Side-chain substitutions in a minibinder against a Nitrosomonas sulfurtransferase

A phenylalanine on a loop near the end of the chain, with a glutamate as its next neighbour, was the most distinctive residue of this binding site. It belonged to the target, a rhodanese-related sulfurtransferase from Nitrosomonas, and the binder was a miniprotein of 91 residues. All structures and binding outcomes here were computed, and none was measured.

Target sequence: MKKYLYALLCLFLPAVSAIATENTAPAEVMGAVTVDTAVAKRLYDQGNIFIDVRNLEYFNYEHIRGAKHLDVNSELFTAGDLNILAEKDQGVVFYCNGIHCLGSSKASKKAAEWGWFKIYYYREGFPKWKEAGYPTASFEYPESVAH

Starting binder sequence: MKIDFFKVRNLGDLIKGLDEMIEEVKKIIEKLPLPEADELLKSLKELREEAEKAKNAGASLKEKWKILSKFINLVYKFKRLERKAKKELEQ

The predicted pose of the binder on its target:
Amino acid sequence: MKKYLYALLCLFLPAVSAIATENTAPAEVMGAVTVDTAVAKRLYDQGNIFIDVRNLEYFNYEHIRGAKHLDVNSELFTAGDLNILAEKDQGVVFYCNGIHCLGSSKASKKAAEWGWFKIYYYREGFPKWKEAGYPTASFEYPESVAH
Amino acid sequence: MKIDFFKVRNLGDLIKGLDEMIEEVKKIIEKLPLPEADELLKSLKELREEAEKAKNAGASLKEKWKILSKFINLVYKFKRLERKAKKELEQ
Repeated sequence: MKKYLYALLCLFLPAVSAIATENTAPAEVMGAVTVDTAVAKRLYDQGNIFIDVRNLEYFNYEHIRGAKHLDVNSELFTAGDLNILAEKDQGVVFYCNGIHCLGSSKASKKAAEWGWFKIYYYREGFPKWKEAGYPTASFEYPESVAH
Repeated sequence: MKIDFFKVRNLGDLIKGLDEMIEEVKKIIEKLPLPEADELLKSLKELREEAEKAKNAGASLKEKWKILSKFINLVYKFKRLERKAKKELEQ
């Protein structure tokens, strides 16, 4: 009985460790509204401000058309520089590379702490936007994605 | 006002954005003695020369992306300068 119990624990520990290595972005962020791709597109059509919080190489390659860039992990990600992009009473949509990217939840949390109060957390992010065929752009890319 | 600095898609638009910022910074310098405005003007002119050379020479995409990175940093400096200048002129 004790031998099998220790062996089972050893077997479960490696499997649990392998499963636990995935970082899934939180479903909710206090002070923000989690939105899916359909709601994000509606917010886009209403003229809300989209902020790409990925590193610049992702933005250069392809991003949501009209999005502004502010890397959440850069020294530029401050309340002052965010305020250059959006007033606190404007609707802001933070996105990154989907459910395995922690950047948009981090940005949403910081913006809420700094006093933004119309924050939309676009958790599904760029991969789902592109999959839906919604407008994109890139820097110096020879062929653009058409819709 | 005419170029959205956050929506530039190529070096041509980037150069237009630099020219617009250069003109706006010159106007700020004429009104206020802000040392950071003189430093920003110098940086804008230097990047404009670099971008023009890269455009004309057909620089690599990676080299063009480095220019975009410098441009974005200068856009934030410019926007901070604009806000500071507006505040000081309003008293």

In the starting model, binder residues 6 to 11 ran past the target's Lys68, Gly66, Ala137 and Glu140. The binder's third helix stretched from that glutamate and the phenylalanine, Phe139, to a patch formed by the target's Leu70, Leu76, Asp81, Ile84 and Leu85. Each step made one substitution in the current lead, meaning the best design up to that point.

1. Relative to the starting design, Ile72Ser greatly weakened the predicted association with the target. The isoleucine, on the third helix, had rested against the target's Leu56, whereas the serine variant could not be placed on the target with confidence. A small polar side chain was probably a poor replacement for a hydrocarbon one beside a leucine. Ile72 stayed.

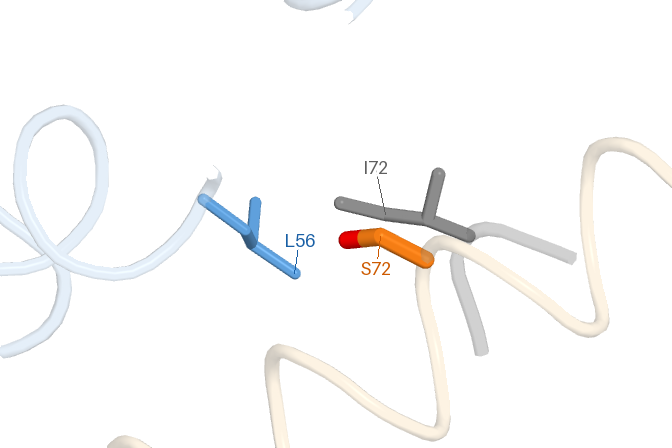
Ile72Ser beside the target's Leu56, with the old side chain in gray, the new one in orange and the target residue in blue. Here and below, any dashes link polar atoms that lie close in one sampled model; some don't hold up in repeat predictions, and the text doesn't count them.

2. Val8Phe read as a probable large loss in computed affinity. The valine, in the binder's opening loop, had only grazed the target's Phe139, and with phenylalanine no reliable binding arrangement emerged. Aromatic rings can pair well, but they need room, which this position may have lacked. The substitution was dropped.

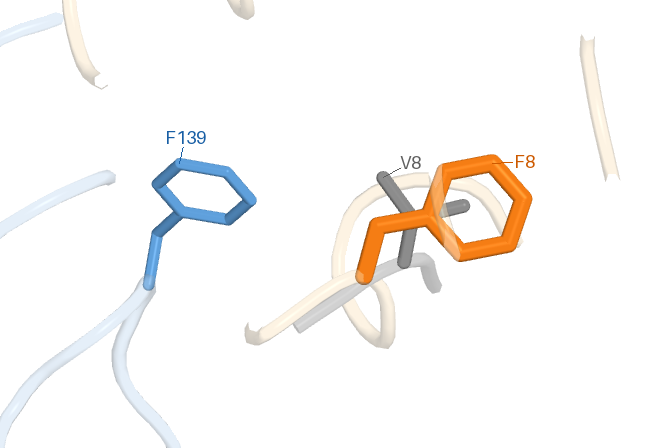
Val8Phe near the target's Phe139, with the variant laid onto the earlier design's pose.

3. With Leu68His, the binder was expected to bind much more tightly. The leucine, on the third helix, had touched only the target's Phe139. Histidine kept that contact, reached the target's Phe59 and formed a hydrogen bond to its Asn60, while the binder's Val8 and Leu14 also settled against Phe139. A flat ring carrying polar nitrogens plausibly suited a spot where aromatic and amide side chains met. This variant became the current lead.

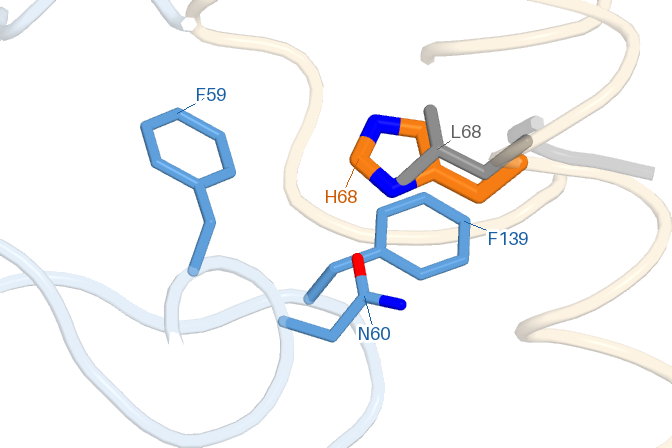
Leu68His among the target's Phe59, Asn60 and Phe139.

4. With Phe6Tyr, the prediction was that the binder might well hold the target far less avidly. In the current lead, this loop phenylalanine lay against the target's Lys68, His69 and Leu85, and tyrosine lost the His69 contact. Elsewhere, the binder's Lys7 left the target's Gly66. Other shifts looked helpful: the binder's Leu11 and Ser69 met the target's Phe139 and Leu56, respectively, and its Arg9 moved away from the like-charged target Arg65. The added hydroxyl may have displaced the loop, but these mixed changes did not explain so large a loss. Phe6 was retained.

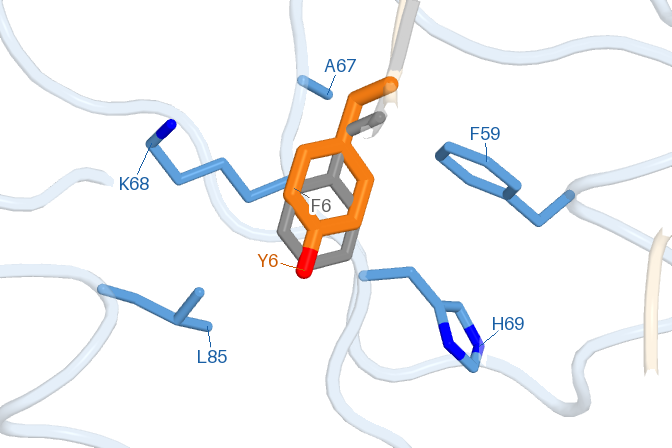
Phe6Tyr with the target's Phe59, Ala67, Lys68, His69 and Leu85.

5. The Asp4Glu variant gave a large loss in predicted affinity. The aspartate, in the opening loop, had made no steady contact with the target, yet lengthening it by one methylene group left the complex without a dependable pose. The contacts offered no explanation, and the current lead stood.

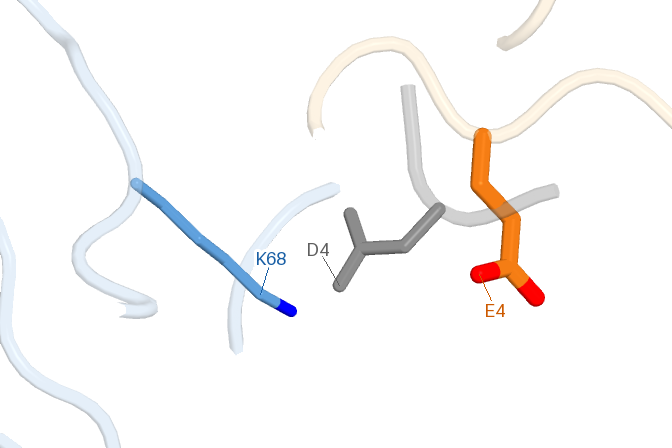
Asp4Glu shown with the target's Lys68.

6. If tested, Trp65Met was expected to come out far behind the current lead. The tryptophan, on the third helix, had nestled against the target's Asn60, Tyr61, Phe139 and Tyr141 and hydrogen-bonded to the backbone of Phe139. With methionine, the binder's placement became uncertain. Although hydrophobic, methionine has neither the broad face nor the NH donor of an indole ring, and either could have mattered. Trp65 was kept.

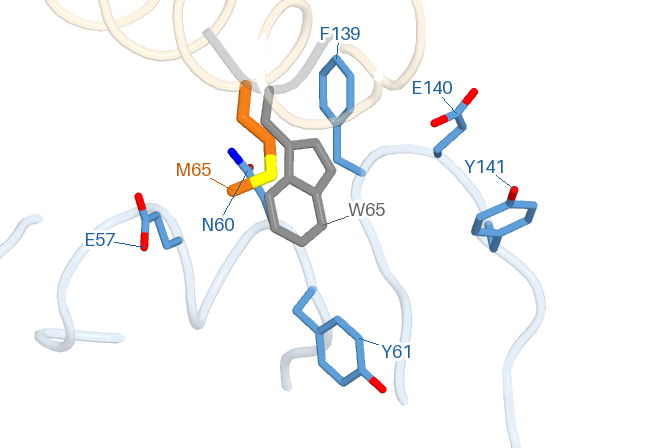
Trp65Met among the target's Glu57, Asn60, Tyr61, Phe139, Glu140 and Tyr141.

7. Compared with the current lead, Arg80Phe sharply weakened the modelled association. The arginine, farther along the third helix, had formed a salt bridge with the target's Asp81, and the variant yielded no trustworthy complex. Hydrophobic target residues lay nearby, but an uncharged ring apparently could not make up for the lost charge pairing. Arg80 remained.

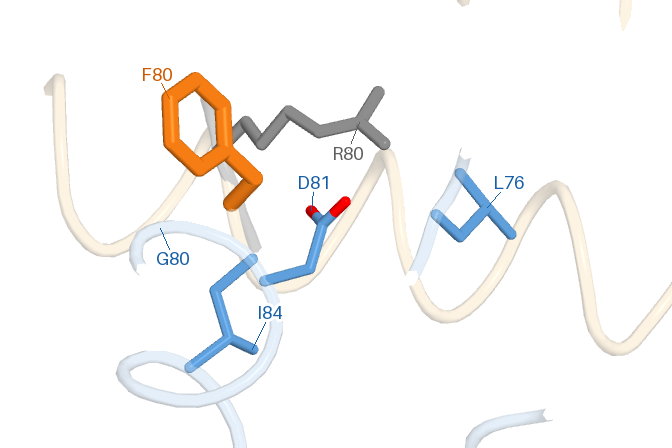
Arg80Phe near the target's Leu76, Gly80, Asp81 and Ile84.

8. The reading on Lys7Leu was a probable gain in predicted affinity. Old and new residues alike lay against the target's Gly66 from the opening loop. Farther off, the binder's Arg83 gained contact with the target's Asn83, and its Leu61 lost contact with the target's Tyr141. Leucine may have been a better cover for the bare backbone of a glycine than a flexible, charged lysine, though the contacts did not settle the cause. The current lead now carried Lys7Leu/Leu68His.

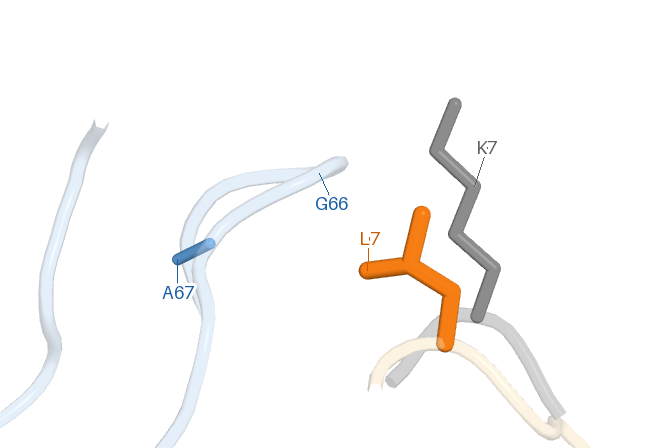
Lys7Leu beside the target's Gly66 and Ala67.

9. With Tyr76Leu, the binder was expected to bind less tightly. The tyrosine, on the third helix, had hydrogen-bonded to the backbone of the target's His69 while pressing on its Leu70, Leu76, Asp81, Ile84 and Leu85. Leucine still touched the target's Leu76, Asp81 and Ile84 but gave up the rest. The binder's Arg83 also stopped leaning on the target's Asn83, although its Leu61 regained the target's Tyr141. Hydrophobic bulk alone seemed to do only part of the tyrosine's job, and the variant was set aside.

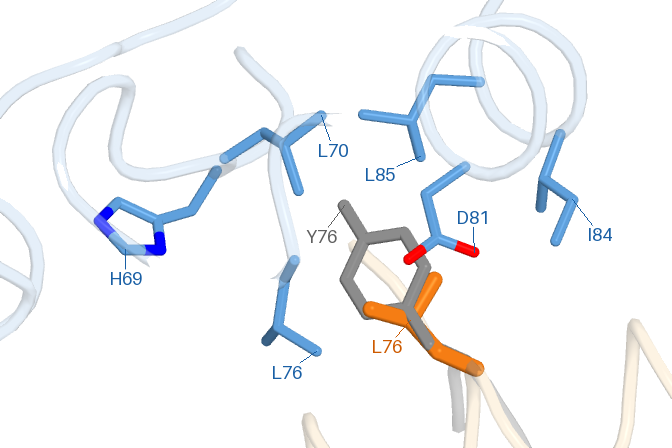
Binder substitution Tyr76Leu with the target's His69, Leu70, Leu76, Asp81, Ile84 and Leu85.

10. With Tyr76Arg, the modelled binder looked likely to bind far less avidly. Arginine preserved the hydrogen bond to the backbone of the target's His69, but of the surrounding patch it touched only the target's Leu76. The binder's Arg83 traded its packing against the target's Asn83 for a salt bridge with Glu87, and the binder's Leu61 met the target's Tyr141. The hydrogen bond was evidently not enough, probably because a slender, charged side chain covered this oily patch poorly. Tyr76 stayed.

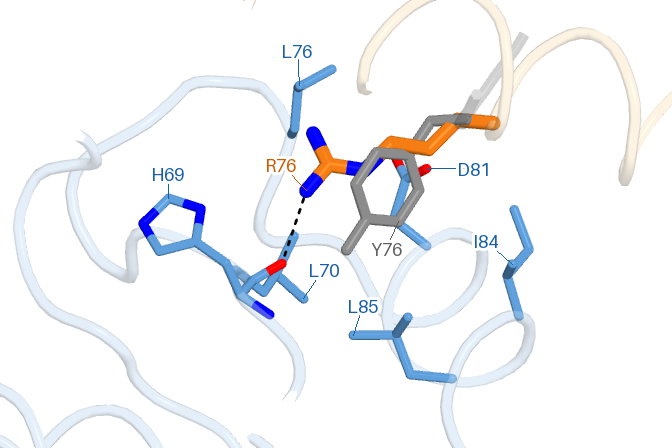
Binder substitution Tyr76Arg among the target's His69, Leu70, Leu76, Asp81, Ile84 and Leu85.

11. The His68Arg variant brought a loss in predicted affinity. Arginine stayed against the target's Phe139 but lost the contact with Phe59 and the hydrogen bond to Asn60. Along the same helix, the binder's Tyr76 parted from the target's Ile84, and its Arg83 lost both its packing and its backbone hydrogen bond with the target's Asn83. Arginine is rich in hydrogen-bond donors, so histidine's advantage likely depended on shape as well as polarity. His68 was retained.

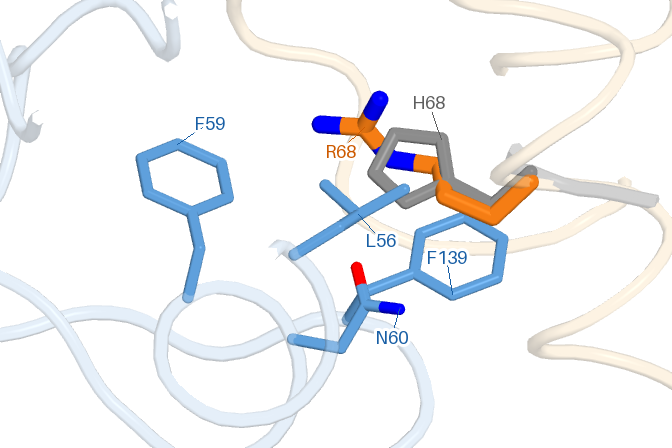
His68Arg with the target's Leu56, Phe59, Asn60 and Phe139.

12. In a test, Arg9Met would be expected to trail the current lead by a wide margin. The loop arginine had rested on the target's Ala137 and shared a backbone-to-backbone hydrogen bond with its Glu140. The methionine variant found no convincing position on the target. Since methionine has the same backbone groups, the contacts did not readily account for this. Arg9 was kept.

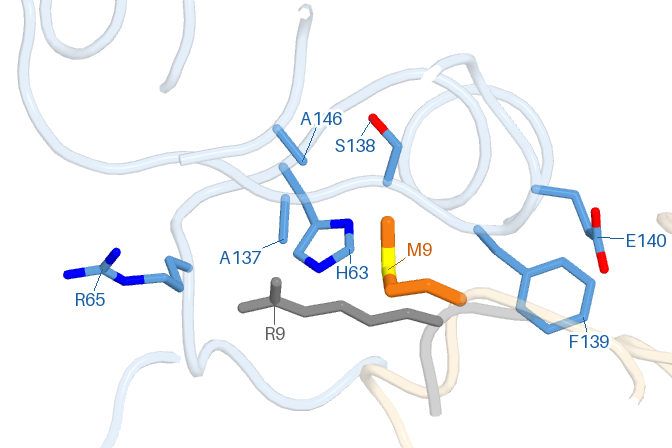
Arg9Met laid onto the earlier design's pose, near target residues including Arg65, Ala137, Ser138, Phe139 and Glu140.

13. Relative to the current lead, Tyr76Ser greatly weakened the computed association. Serine formed a hydrogen bond to the target's Asp81, but it lost the bond to the His69 backbone and all of the ring's packing. Renewed contact between the binder's Leu61 and the target's Tyr141 did not compensate. A hydroxyl on so short a side chain presumably could neither reach the target's strand nor cover the hydrophobic patch. The current lead was unchanged.

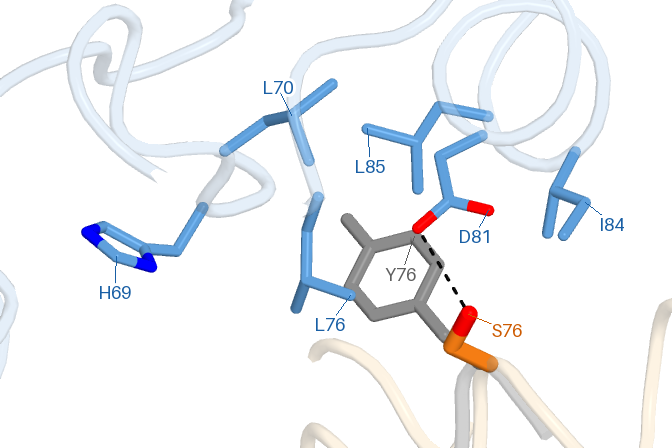
Binder substitution Tyr76Ser beside the target's His69, Leu70, Leu76, Asp81, Ile84 and Leu85.

14. Leu11Ile probably made no real difference to predicted affinity. At the start of the first helix, both residues made a backbone hydrogen bond to the target's Glu140. Isoleucine added contact with the target's Phe139, while the binder's Asn10 lost contact with Glu140. The two changes may have cancelled, a reminder that a new contact need not be a net gain. Leu11 remained.

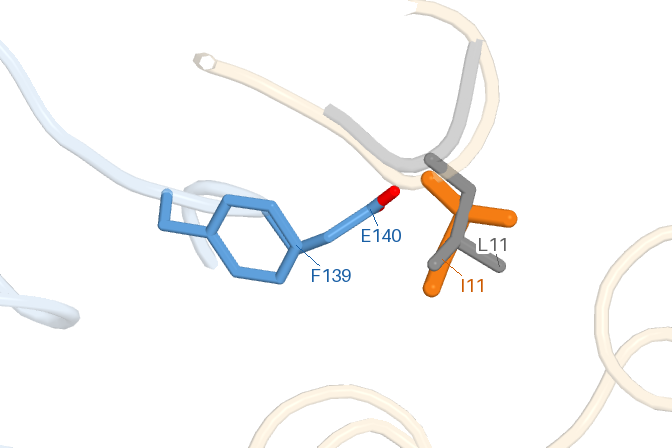
Leu11Ile next to the target's Phe139 and Glu140.

15. With Tyr76Ile, the binder was expected to bind much less tightly. Of the tyrosine's partners, isoleucine kept only the target's Leu76. The binder's Val8, Asn10 and Arg83 also lost their packing against the target's Phe139, Glu140 and Asn83, respectively. Isoleucine branches closer to the backbone than leucine does, which may explain why it covered less of the patch than its isomer had. The substitution was not carried forward.

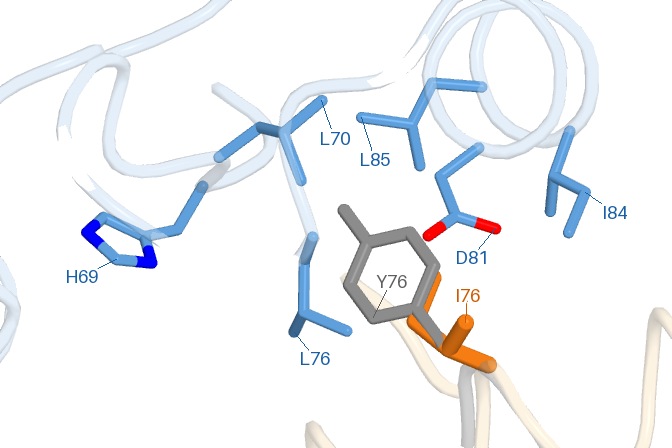
Binder substitution Tyr76Ile with the target's His69, Leu70, Leu76, Asp81, Ile84 and Leu85.

16. With Leu11Arg, the prediction suggested a binder that held the target far less avidly. The leucine had made a backbone hydrogen bond to the target's Glu140, and the arginine variant could not be positioned reliably. A positive charge near a glutamate can look attractive, but the tolerance for isoleucine suggested that this position needed a compact hydrophobic residue, perhaps to support the binder's own fold. Leu11 again stayed.

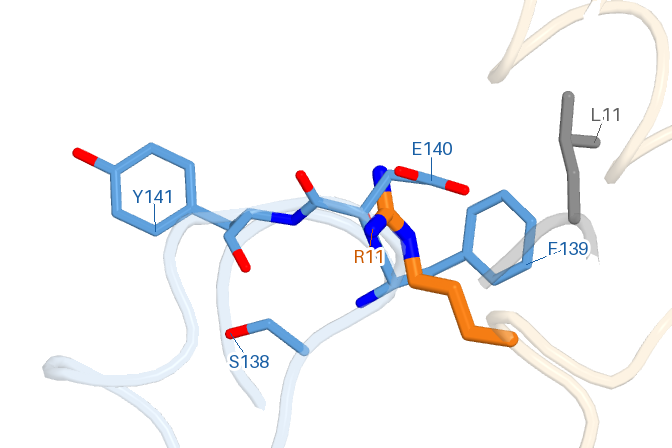
Leu11Arg laid onto the earlier design's pose, with the target's Ser138, Phe139, Glu140 and Tyr141.

17. The Leu14Tyr variant showed a steep loss in predicted affinity. The leucine, on the first helix, had been among the side chains gathered around the target's Phe139. With tyrosine there was no well-defined complex, possibly because a larger, rigid ring with a polar tip crowded that cluster. Leu14 was kept.

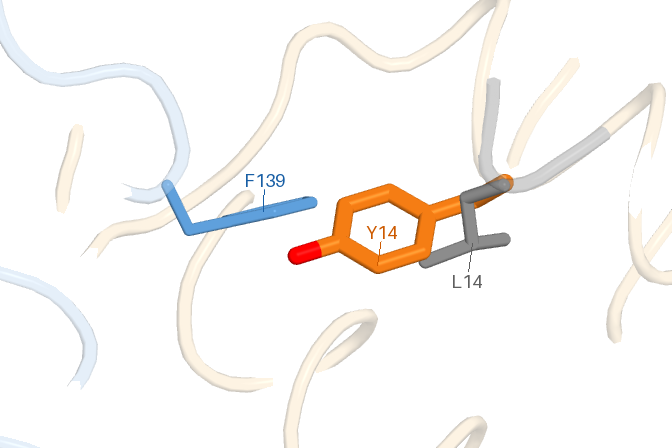
Leu14Tyr beside the target's Phe139, with the variant laid onto the earlier design's pose.

18. If tested, His68Val was predicted to fall far behind the current lead. Valine touched the target's Phe139 but reached neither Phe59 nor Asn60. The binder's Val8 and Leu14 also came away from Phe139, and its Leu11 lost the backbone hydrogen bond to the target's Glu140. Taken with the leucine and arginine results, this suggested that histidine both bridged the target's helix and loop and helped seat the neighbouring binder residues. His68 stayed.

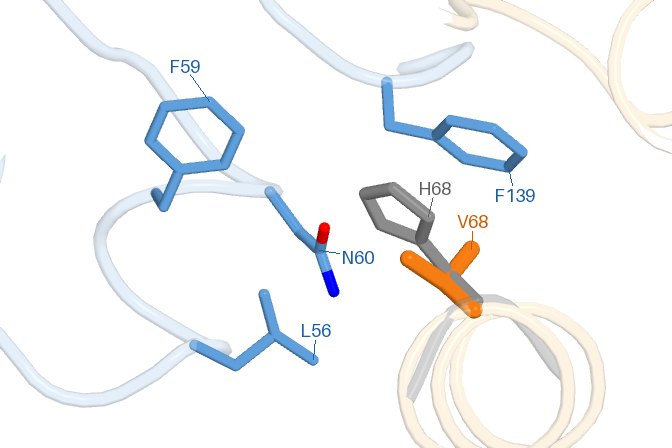
His68Val among the target's Leu56, Phe59, Asn60 and Phe139.

The best design overall was Lys7Leu/Leu68His. It was predicted to bind far better than the starting design, and its interface was modelled with confidence.

Final binder sequence: MKIDFFLVRNLGDLIKGLDEMIEEVKKIIEKLPLPEADELLKSLKELREEAEKAKNAGASLKEKWKIHSKFINLVYKFKRLERKAKKELEQ

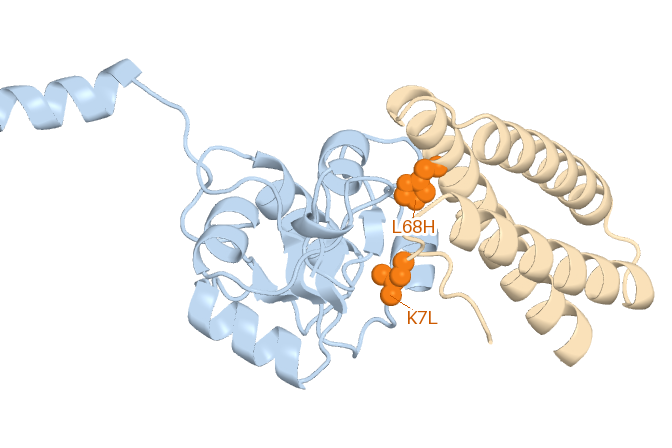
The whole final complex, with the target in pale blue, the binder in pale orange and the Lys7Leu/Leu68His side chains as orange spheres.

Against this target, the predictions favored a binder that surrounded Phe139 and covered the hydrophobic patch beside Asp81. At the first site they preferred tryptophan at binder position 65 and histidine at 68, both rings that combine packing with a hydrogen bond, supported by aliphatic side chains at 8, 11 and 14. At the second they preferred tyrosine at 76, the only residue tried that both covered the patch and bonded to the target's His69 backbone, and arginine at 80 to pair with the target's Asp81. The binder's Lys64 formed a salt bridge with the target's Glu140, though it was never varied. In the opening loop, the favored residues were phenylalanine at 6, leucine at 7 and, for less clear reasons, aspartate at 4 and arginine at 9.

The predictions argued against large aromatic residues at binder positions 8 and 14, arginine at 11, and giving up the rings at 65, 68 or 76 or the charge at 80. Serine at 72 was also disfavored, though it was tried only in the starting design. Chemical similarity was no guarantee of safety, since Asp4Glu and Phe6Tyr each brought a large loss in predicted binding.